# Side-chain swaps in a minibinder for an Alicyclobacillus protein

The target is an FeS cluster biogenesis domain-containing protein from Alicyclobacillus.

Target sequence: MMMMLLTERCSHQLSKVQLAKDSYIRLSAEYEGGGCGCSVAVQMKVDERISEDECSVANGISFLMDKHSQAVLGDSVFELDFKDHLGYVLKTPNETLAYGIRLEQ

Starting binder: NPPFRSIEDLLERLFEIFFQFADDEEFKELLEKFAESGSEEDLQQLLAFLMKKGKENEEVKEVLKEIRQRYNDDLFKKIRRVAKNFVRRNQ

Predicted structure:
Amino acid sequence: MMMMLLTERCSHQLSKVQLAKDSYIRLSAEYEGGGCGCSVAVQMKVDERISEDECSVANGISFLMDKHSQAVLGDSVFELDFKDHLGYVLKTPNETLAYGIRLEQ
Amino acid sequence: NPPFRSIEDLLERLFEIFFQFADDEEFKELLEKFAESGSEEDLQQLLAFLMKKGKENEEVKEVLKEIRQRYNDDLFKKIRRVAKNFVRRNQ
Repeated sequence: MMMMLLTERCSHQLSKVQLAKDSYIRLSAEYEGGGCGCSVAVQMKVDERISEDECSVANGISFLMDKHSQAVLGDSVFELDFKDHLGYVLKTPNETLAYGIRLEQ
Repeated sequence: NPPFRSIEDLLERLFEIFFQFADDEEFKELLEKFAESGSEEDLQQLLAFLMKKGKENEEVKEVLKEIRQRYNDDLFKKIRRVAKNFVRRNQ
């Protein structure tokens, strides 16, 4: 089950993006590279919802995750942050999963 | 004065340092090589570059000092994650 939280910085950054009132932001995740250093590639893009998507609303913005990305990221509370020079940053209580995420439209 | 509160704070600072060198061709080559290989030898070459080019930068010195003091296999993997994420951002 996905639950999204936004930091104030992230909410402010997303407010600058011209999103339609019912826009969806898809988080897509893939395992990146083999070996012991399992890295996750995370993408954010504006997208349409499909029936298999998990959806979480934070600050009036709907976030989507398909079944594949749910399997990669697991069940968690996800915090989305933003900082200049870092881009968007996806975190869990245990670790930062990805840095430098851009919102693609 | 304030210490790094967590490994995650340290890694975010490292990403910001990488951003400072984003336009340096030698930096780009070293970072890409390390991200691809995941070898400690390539990491040491990258950190040596940062130490040399950033020796007048207090934040670079602090971050490199903390990396050296806290170094273990887990930190190595997380540094590689930062490098991979940075390389991906520039594609």

All structures and binding effects here are computed, not measured, and may be mistaken.

1. The swap is R89Y, in the binder's helix 5, where the arginine lies against target G100 and hydrogen bonds through its backbone to target R102. Under R89Y, predicted binding is far better, and this becomes the best design so far. The tyrosine keeps both contacts and also packs against target G87 and R102. A flat ring probably suits a surface left open by glycines, and it removes a positive charge near R102.

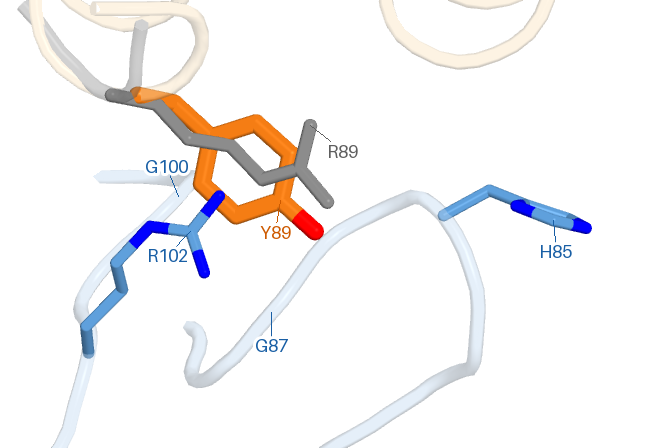
R89Y beside target H85, G87, G100 and R102, with the old side chain gray, the new one orange and target residues blue. In every panel, a dashed line is a polar contact in that particular model; the text follows the consensus of the predictions, so the two can differ.

2. This candidate combines F19Y, N85S and Y89R. F19, in helix 1, touches target H85; N85 packs on target Y99 and hydrogen bonds to its backbone; Y89 covers target G87, G100 and R102. When you put these into the binder, predicted affinity falls sharply. Y19 and S85 keep their predecessors' contacts, while R89 gives up packing on G87 and R102 and brings like charges together. That may contribute, but no swap is isolated.

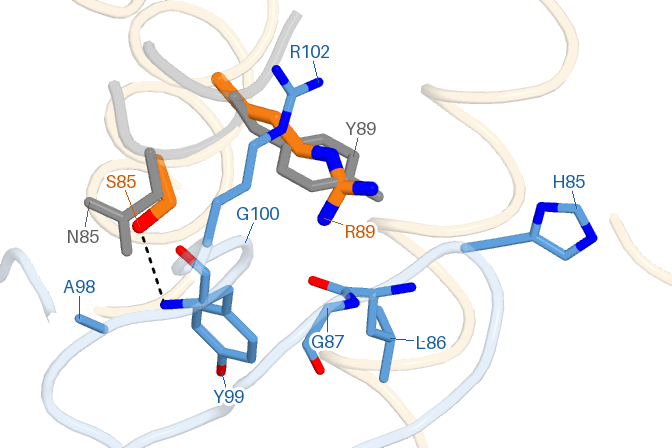
Y89R and N85S near target G87, Y99, G100 and R102.

3. Next come K84R and N85D in helix 5. K84 touches target E32 and hydrogen bonds to the backbone of E32 and G33, while N85 holds target Y99. Against the target, this form is predicted to perform on a par with the best design so far, which stays. R84 makes a salt bridge to E32 and reaches target S39. D85 keeps the Y99 bond but puts a negative charge near E32, so a gain and a cost may cancel.

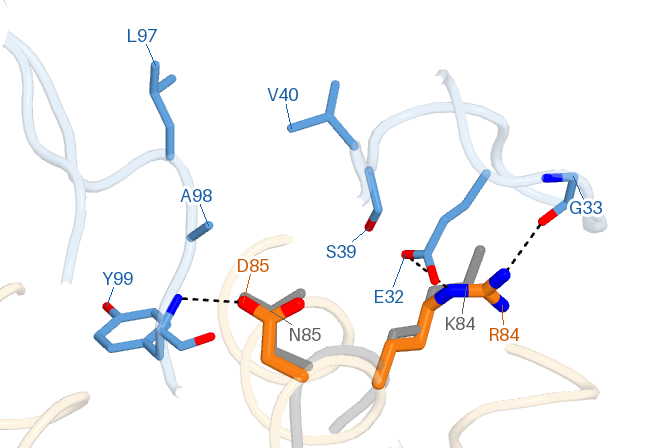
N85D and K84R near target E32, G33, S39 and Y99.

4. Y89F removes the hydroxyl from the ring lying on target G87, G100 and R102. Relative to the best design so far, it makes an equivalent binder in the model, and the tyrosine stays. Phenylalanine loses G87 but keeps the other contacts, suggesting that the ring matters more than its hydroxyl.

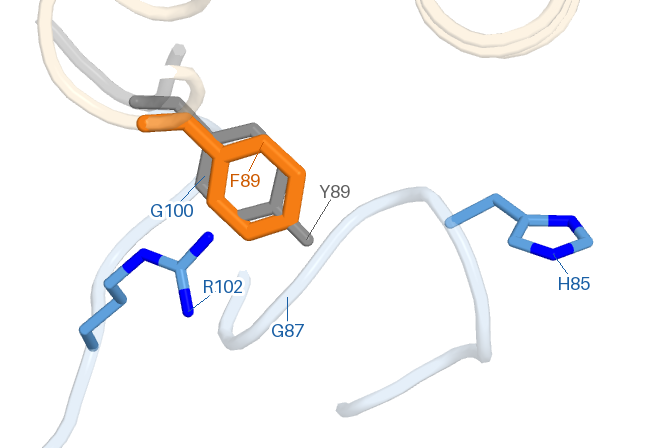
Y89F beside target H85, G87, G100 and R102.

5. E12D shortens a helix 1 glutamate that packs on target L86 and Y99 and forms a salt bridge with target K91. This variant is predicted to bind far less tightly than the best design so far. The model cannot place it reliably on the target. The charge is unchanged, so the likely problem is reach, though aspartate is also less comfortable in a helix.

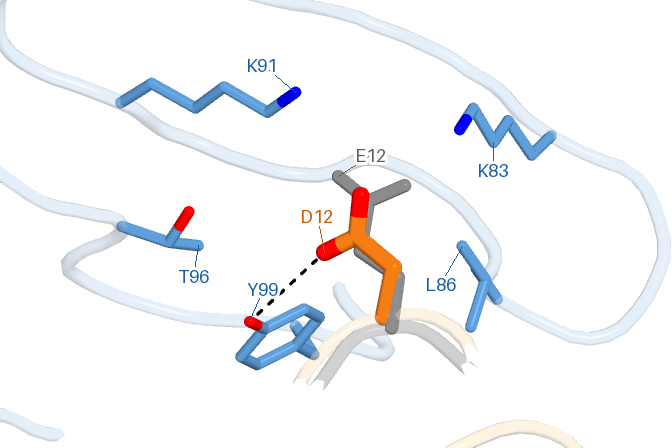
E12D near target K83, L86, K91 and Y99.

6. This candidate pairs E12M with K84P, replacing the glutamate that bridges to target K91 and the lysine at target E32 and G33. It is predicted to engage the target about as strongly as the best design so far, and is not kept. M12 packs on target K83 and L86, and P84 on E32 and S39 through A41. The binder shifts: its F15 loses contacts, while its A35 and E36 gain backbone bonds around target G34. These may compensate for the lost salt bridge.

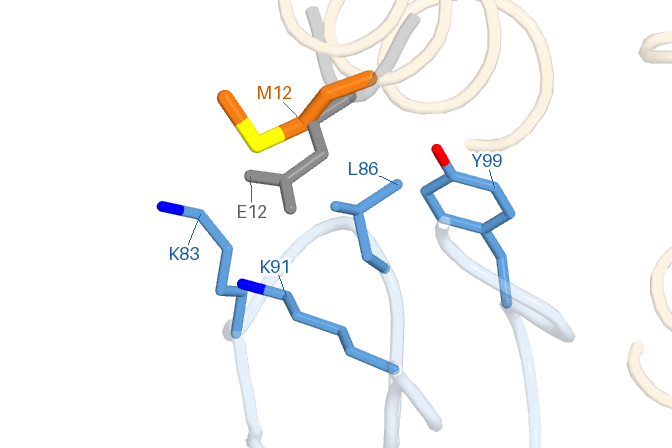
E12M near target K83, L86, K91 and Y99.

7. The swaps are E8D and K78L. E8, in helix 1, packs on target E95 and hydrogen bonds to both the side chain and backbone of target T96; K78, in helix 5, only grazes E95. Under this pair, predicted binding is far worse, and no dependable docking emerges. Shortening E8 could weaken its bonds, and leucine removes a positive charge near E95, but the two effects cannot be separated here.

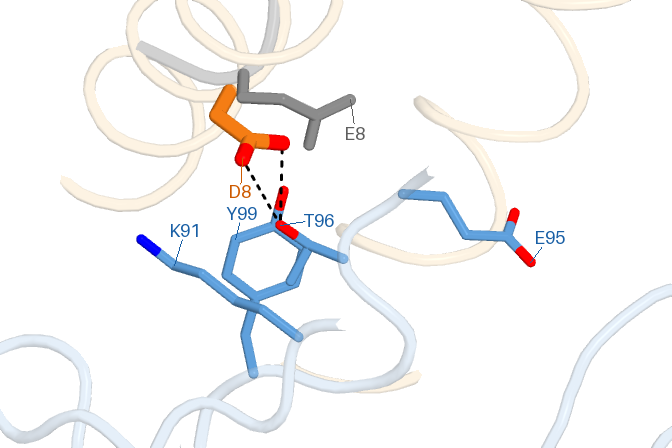
E8D near target K91, E95, T96 and Y99.

8. K77R and K84R replace two helix 5 lysines, one resting on target C38 and the other at target E32 and G33. When you put both into the binder, predicted affinity rises, giving a new best design so far. R77 forms a salt bridge with target E95, while R84 forms one with E32 and hydrogen bonds to S39. Binder R81 also gains packing on target S39 and Y99. Arginine's broad charged tip plausibly suits these glutamates, though the credit belongs to the pair.

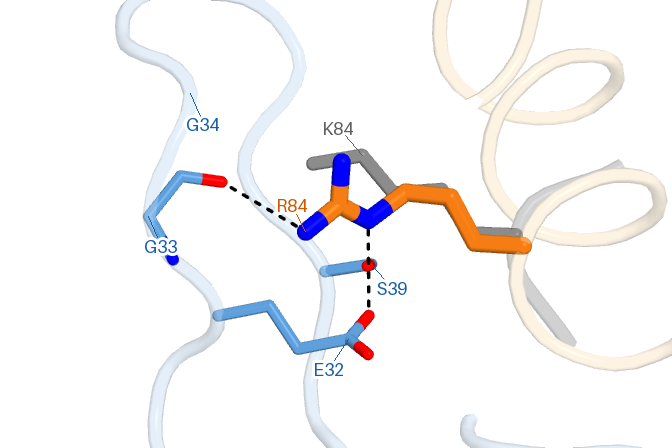
K84R near target E32, G33, G34 and S39.

9. R80H changes a helix 5 arginine that hydrogen bonds to the backbone of target G34. Against the target, this form is predicted to perform worse than the best design so far. Histidine touches target C36 instead, and binder R81 loses its packing on S39 and Y99. The shorter side chain may seat this stretch of helix less well.

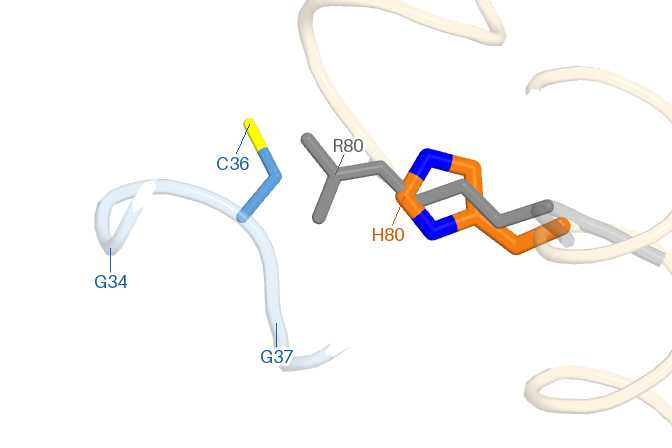
R80H near target G34, C36 and G37.

10. This candidate carries S6T, F19Y and N90Y. F19 touches target H85, while S6, in a loop, and N90, in helix 5, have no lasting target contact. Relative to the best design so far, these swaps make a better binder in the model, and all three are carried forward. T6 stays clear of the target and Y19 stays on H85, while Y90 now packs on H85 and hydrogen bonds to its backbone. That added grip is a plausible explanation, though N90Y is not tested alone.

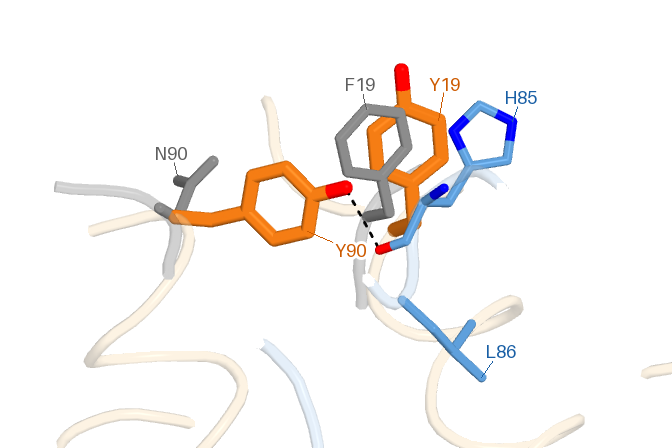
F19Y and N90Y beside target H85 and L86.

11. The swaps are F15G, R88F and Y90F. F15, in helix 1, packs on target H85, L86 and Y99; R88, in helix 5, touches target A41; Y90 holds H85. This variant is predicted to bind far less tightly than the best design so far, with no credible placement on the target. Glycine removes a central ring and tends to loosen helices, making it a natural suspect, but the other swaps may contribute.

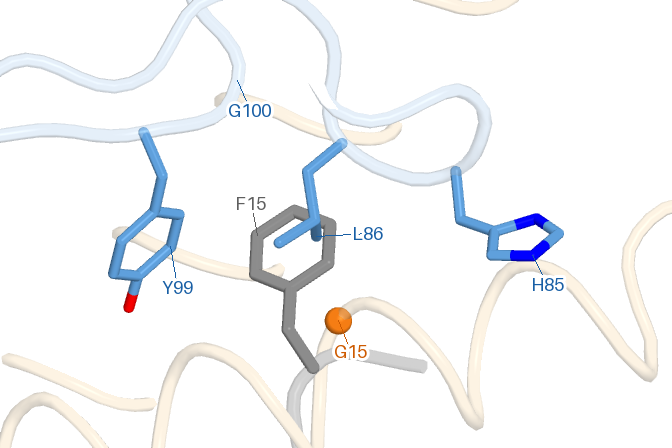
F15G near target H85, L86, Y99 and G100.

12. L11M and N85G both sit near target Y99, which L11 brushes from helix 1 and N85 holds by packing and a hydrogen bond. This candidate is predicted to engage the target much less strongly than the best design so far. M11 remains marginal, G85 loses the bond, and binder E8 lets go of target E95 and T96. New salt bridges from binder K78 and R88 apparently cannot make up for those losses.

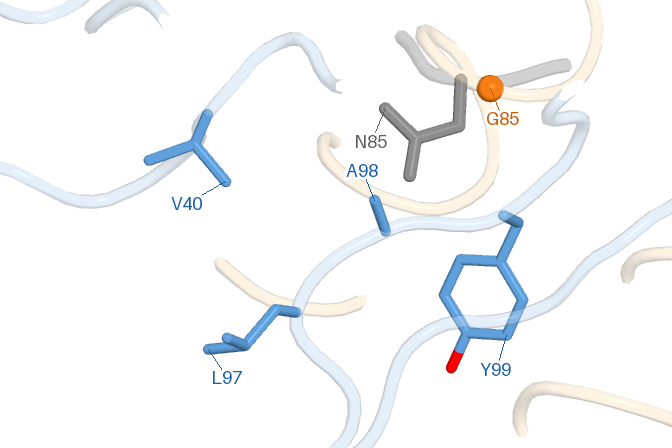
N85G near target V40, L97, A98 and Y99.

13. Here L11M and N85G, again beside target Y99, are joined by R80L, at an arginine with no persistent target contact in the current design. Under these three swaps, predicted binding is far worse. L80 finds no partner, G85 only skims target Y99 and G100, and binder E8 trades its E95 packing and T96 backbone bond for a salt bridge to target K91. The two swaps shared with candidate 12 probably account for much of the drop.

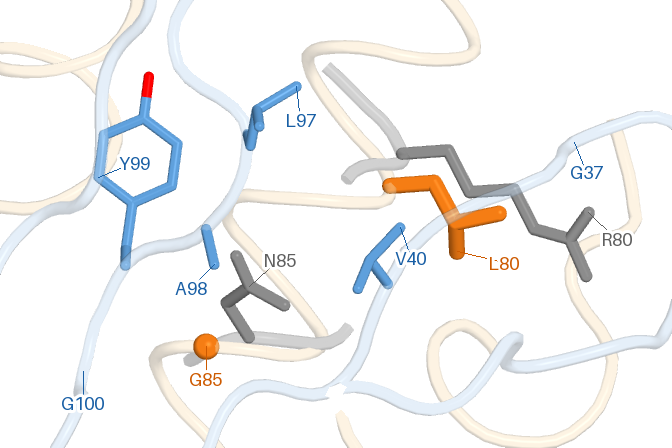
N85G and R80L near target G37, V40, Y99 and G100.

14. This candidate combines E8D, R84K and Y89R. E8 holds target E95 and T96, R84 holds target E32 and S39, and Y89 covers target G87, G100 and R102. When you put these into the binder, predicted affinity holds, and the best design so far stays. D8 keeps one bond to T96, K84 hardly reaches its partners, and R89 packs on G100 and R102 despite the like charge. Binder R88 regains a salt bridge to E32, but the contacts don't fully explain the tie. The effects of E8D and Y89R evidently depend on context.

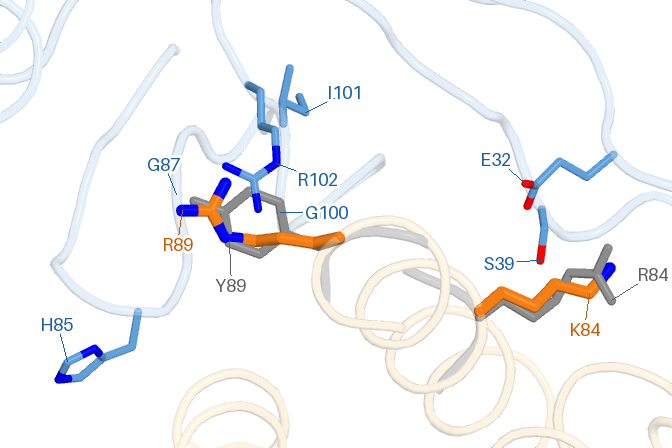
Y89R and R84K near target E32, S39, G87, G100 and R102.

15. The swaps are E12Q, Y19S and R81I. E12 now bridges to target K83 and K91, and Y19 touches target H85. R81, in helix 5, bridges to target E95, bonds to the T96 backbone and packs on Y99. Against the target, this form is predicted to perform far worse than the best design so far, and its position is uncertain. Removing two paired charges and a ring together probably strips away too much.

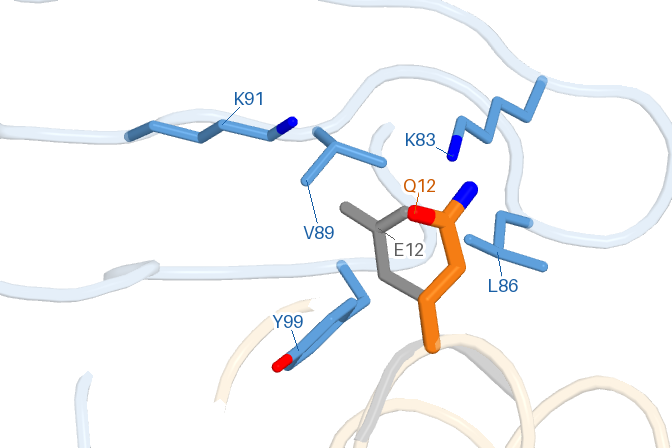
E12Q near target K83, L86, K91 and Y99, with the variant laid onto the earlier design's pose.

16. This candidate carries E12D, V82I and Y90F. E12 reaches target K83, L86 and K91; V82, in helix 5, packs on target Y99; Y90 holds target H85. Relative to the best design so far, these make a much poorer binder in the model, with no trustworthy bound arrangement. E12D did the same alone in candidate 5, so it may be enough, and little can be concluded about the other two.

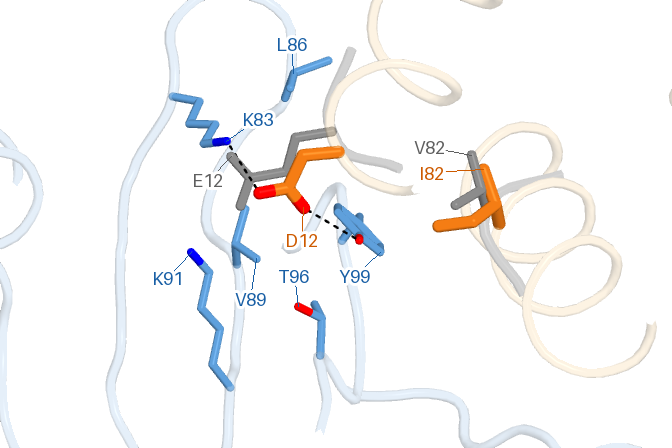
E12D and V82I near target K83, L86, K91 and Y99.

17. N85G comes alone, removing the side chain that packs on target Y99 and bonds to its backbone. This variant is predicted to bind less tightly than the best design so far. Glycine makes only glancing contact with Y99 and G100, and the lost bond, perhaps with a floppier helix, is the likely cost. The drop is smaller than in candidates 12 and 13, hinting that L11M adds a penalty there.

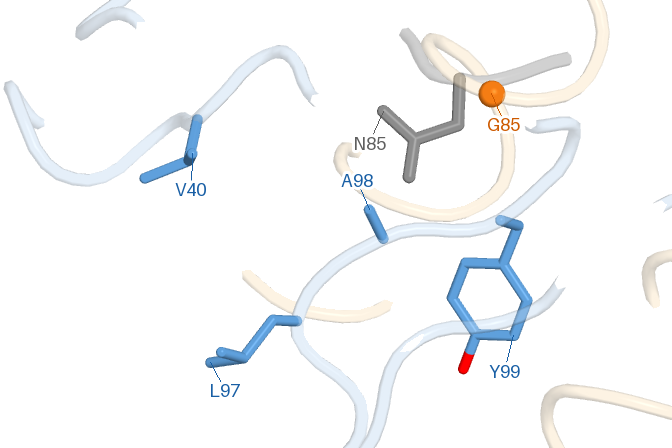
N85G near target V40, L97, A98 and Y99.

18. R88N and Y90S shrink two helix 5 residues, which rest on target A41 and H85 respectively. This candidate is predicted to engage the target less strongly than the best design so far. N88 gains a hydrogen bond to target E32, but S90 loses hold of H85, and binder R84 loses its bond to target S39. The result fits a useful role for Y90 without isolating it.

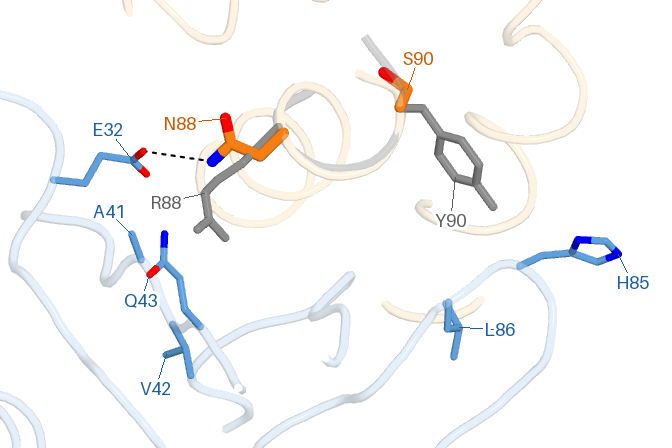
R88N and Y90S near target E32, A41, H85 and L86.

The overall best is candidate 10, which carries S6T, F19Y, K77R, K84R, R89Y and N90Y. It has a confidently modelled interface and is predicted to bind far better than the starting design.

Final sequence: NPPFRTIEDLLERLFEIFYQFADDEEFKELLEKFAESGSEEDLQQLLAFLMKKGKENEEVKEVLKEIRQRYNDDLFRKIRRVARNFVRYYQ

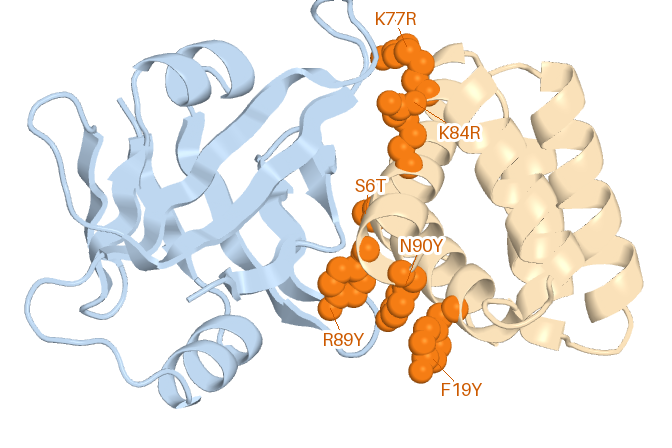
The final complex, with the target pale blue, the binder pale orange and side chains that differ from the start as orange spheres.

The predictions favor a binder that meets this target with helices 1 and 5. They favor an aromatic ring at binder position 89, tyrosine or phenylalanine, over target G100 and R102, and this is the clearest single gain. Around target H85, L86 and Y99, the preferred design has F15, Y19, V82 and Y90, though the evidence for these comes from combined swaps. Binder position 85 needs a polar side chain able to bond to the Y99 backbone; asparagine is the best supported, since serine keeps the bond only in a much weaker candidate and aspartate brings its charge near target E32.

Among the charged positions, the predictions favor a long side chain at 12, with glutamate reaching target K83 and K91; methionine ties only in a shifted pose alongside K84P. Binder E8 supplies bonds to target T96, R81 pairs with E95, and R84, gained together with R77, pairs with E32. The clearest things to avoid are aspartate at 12, glycine at 85 and histidine at 80, each predicted to weaken binding on its own.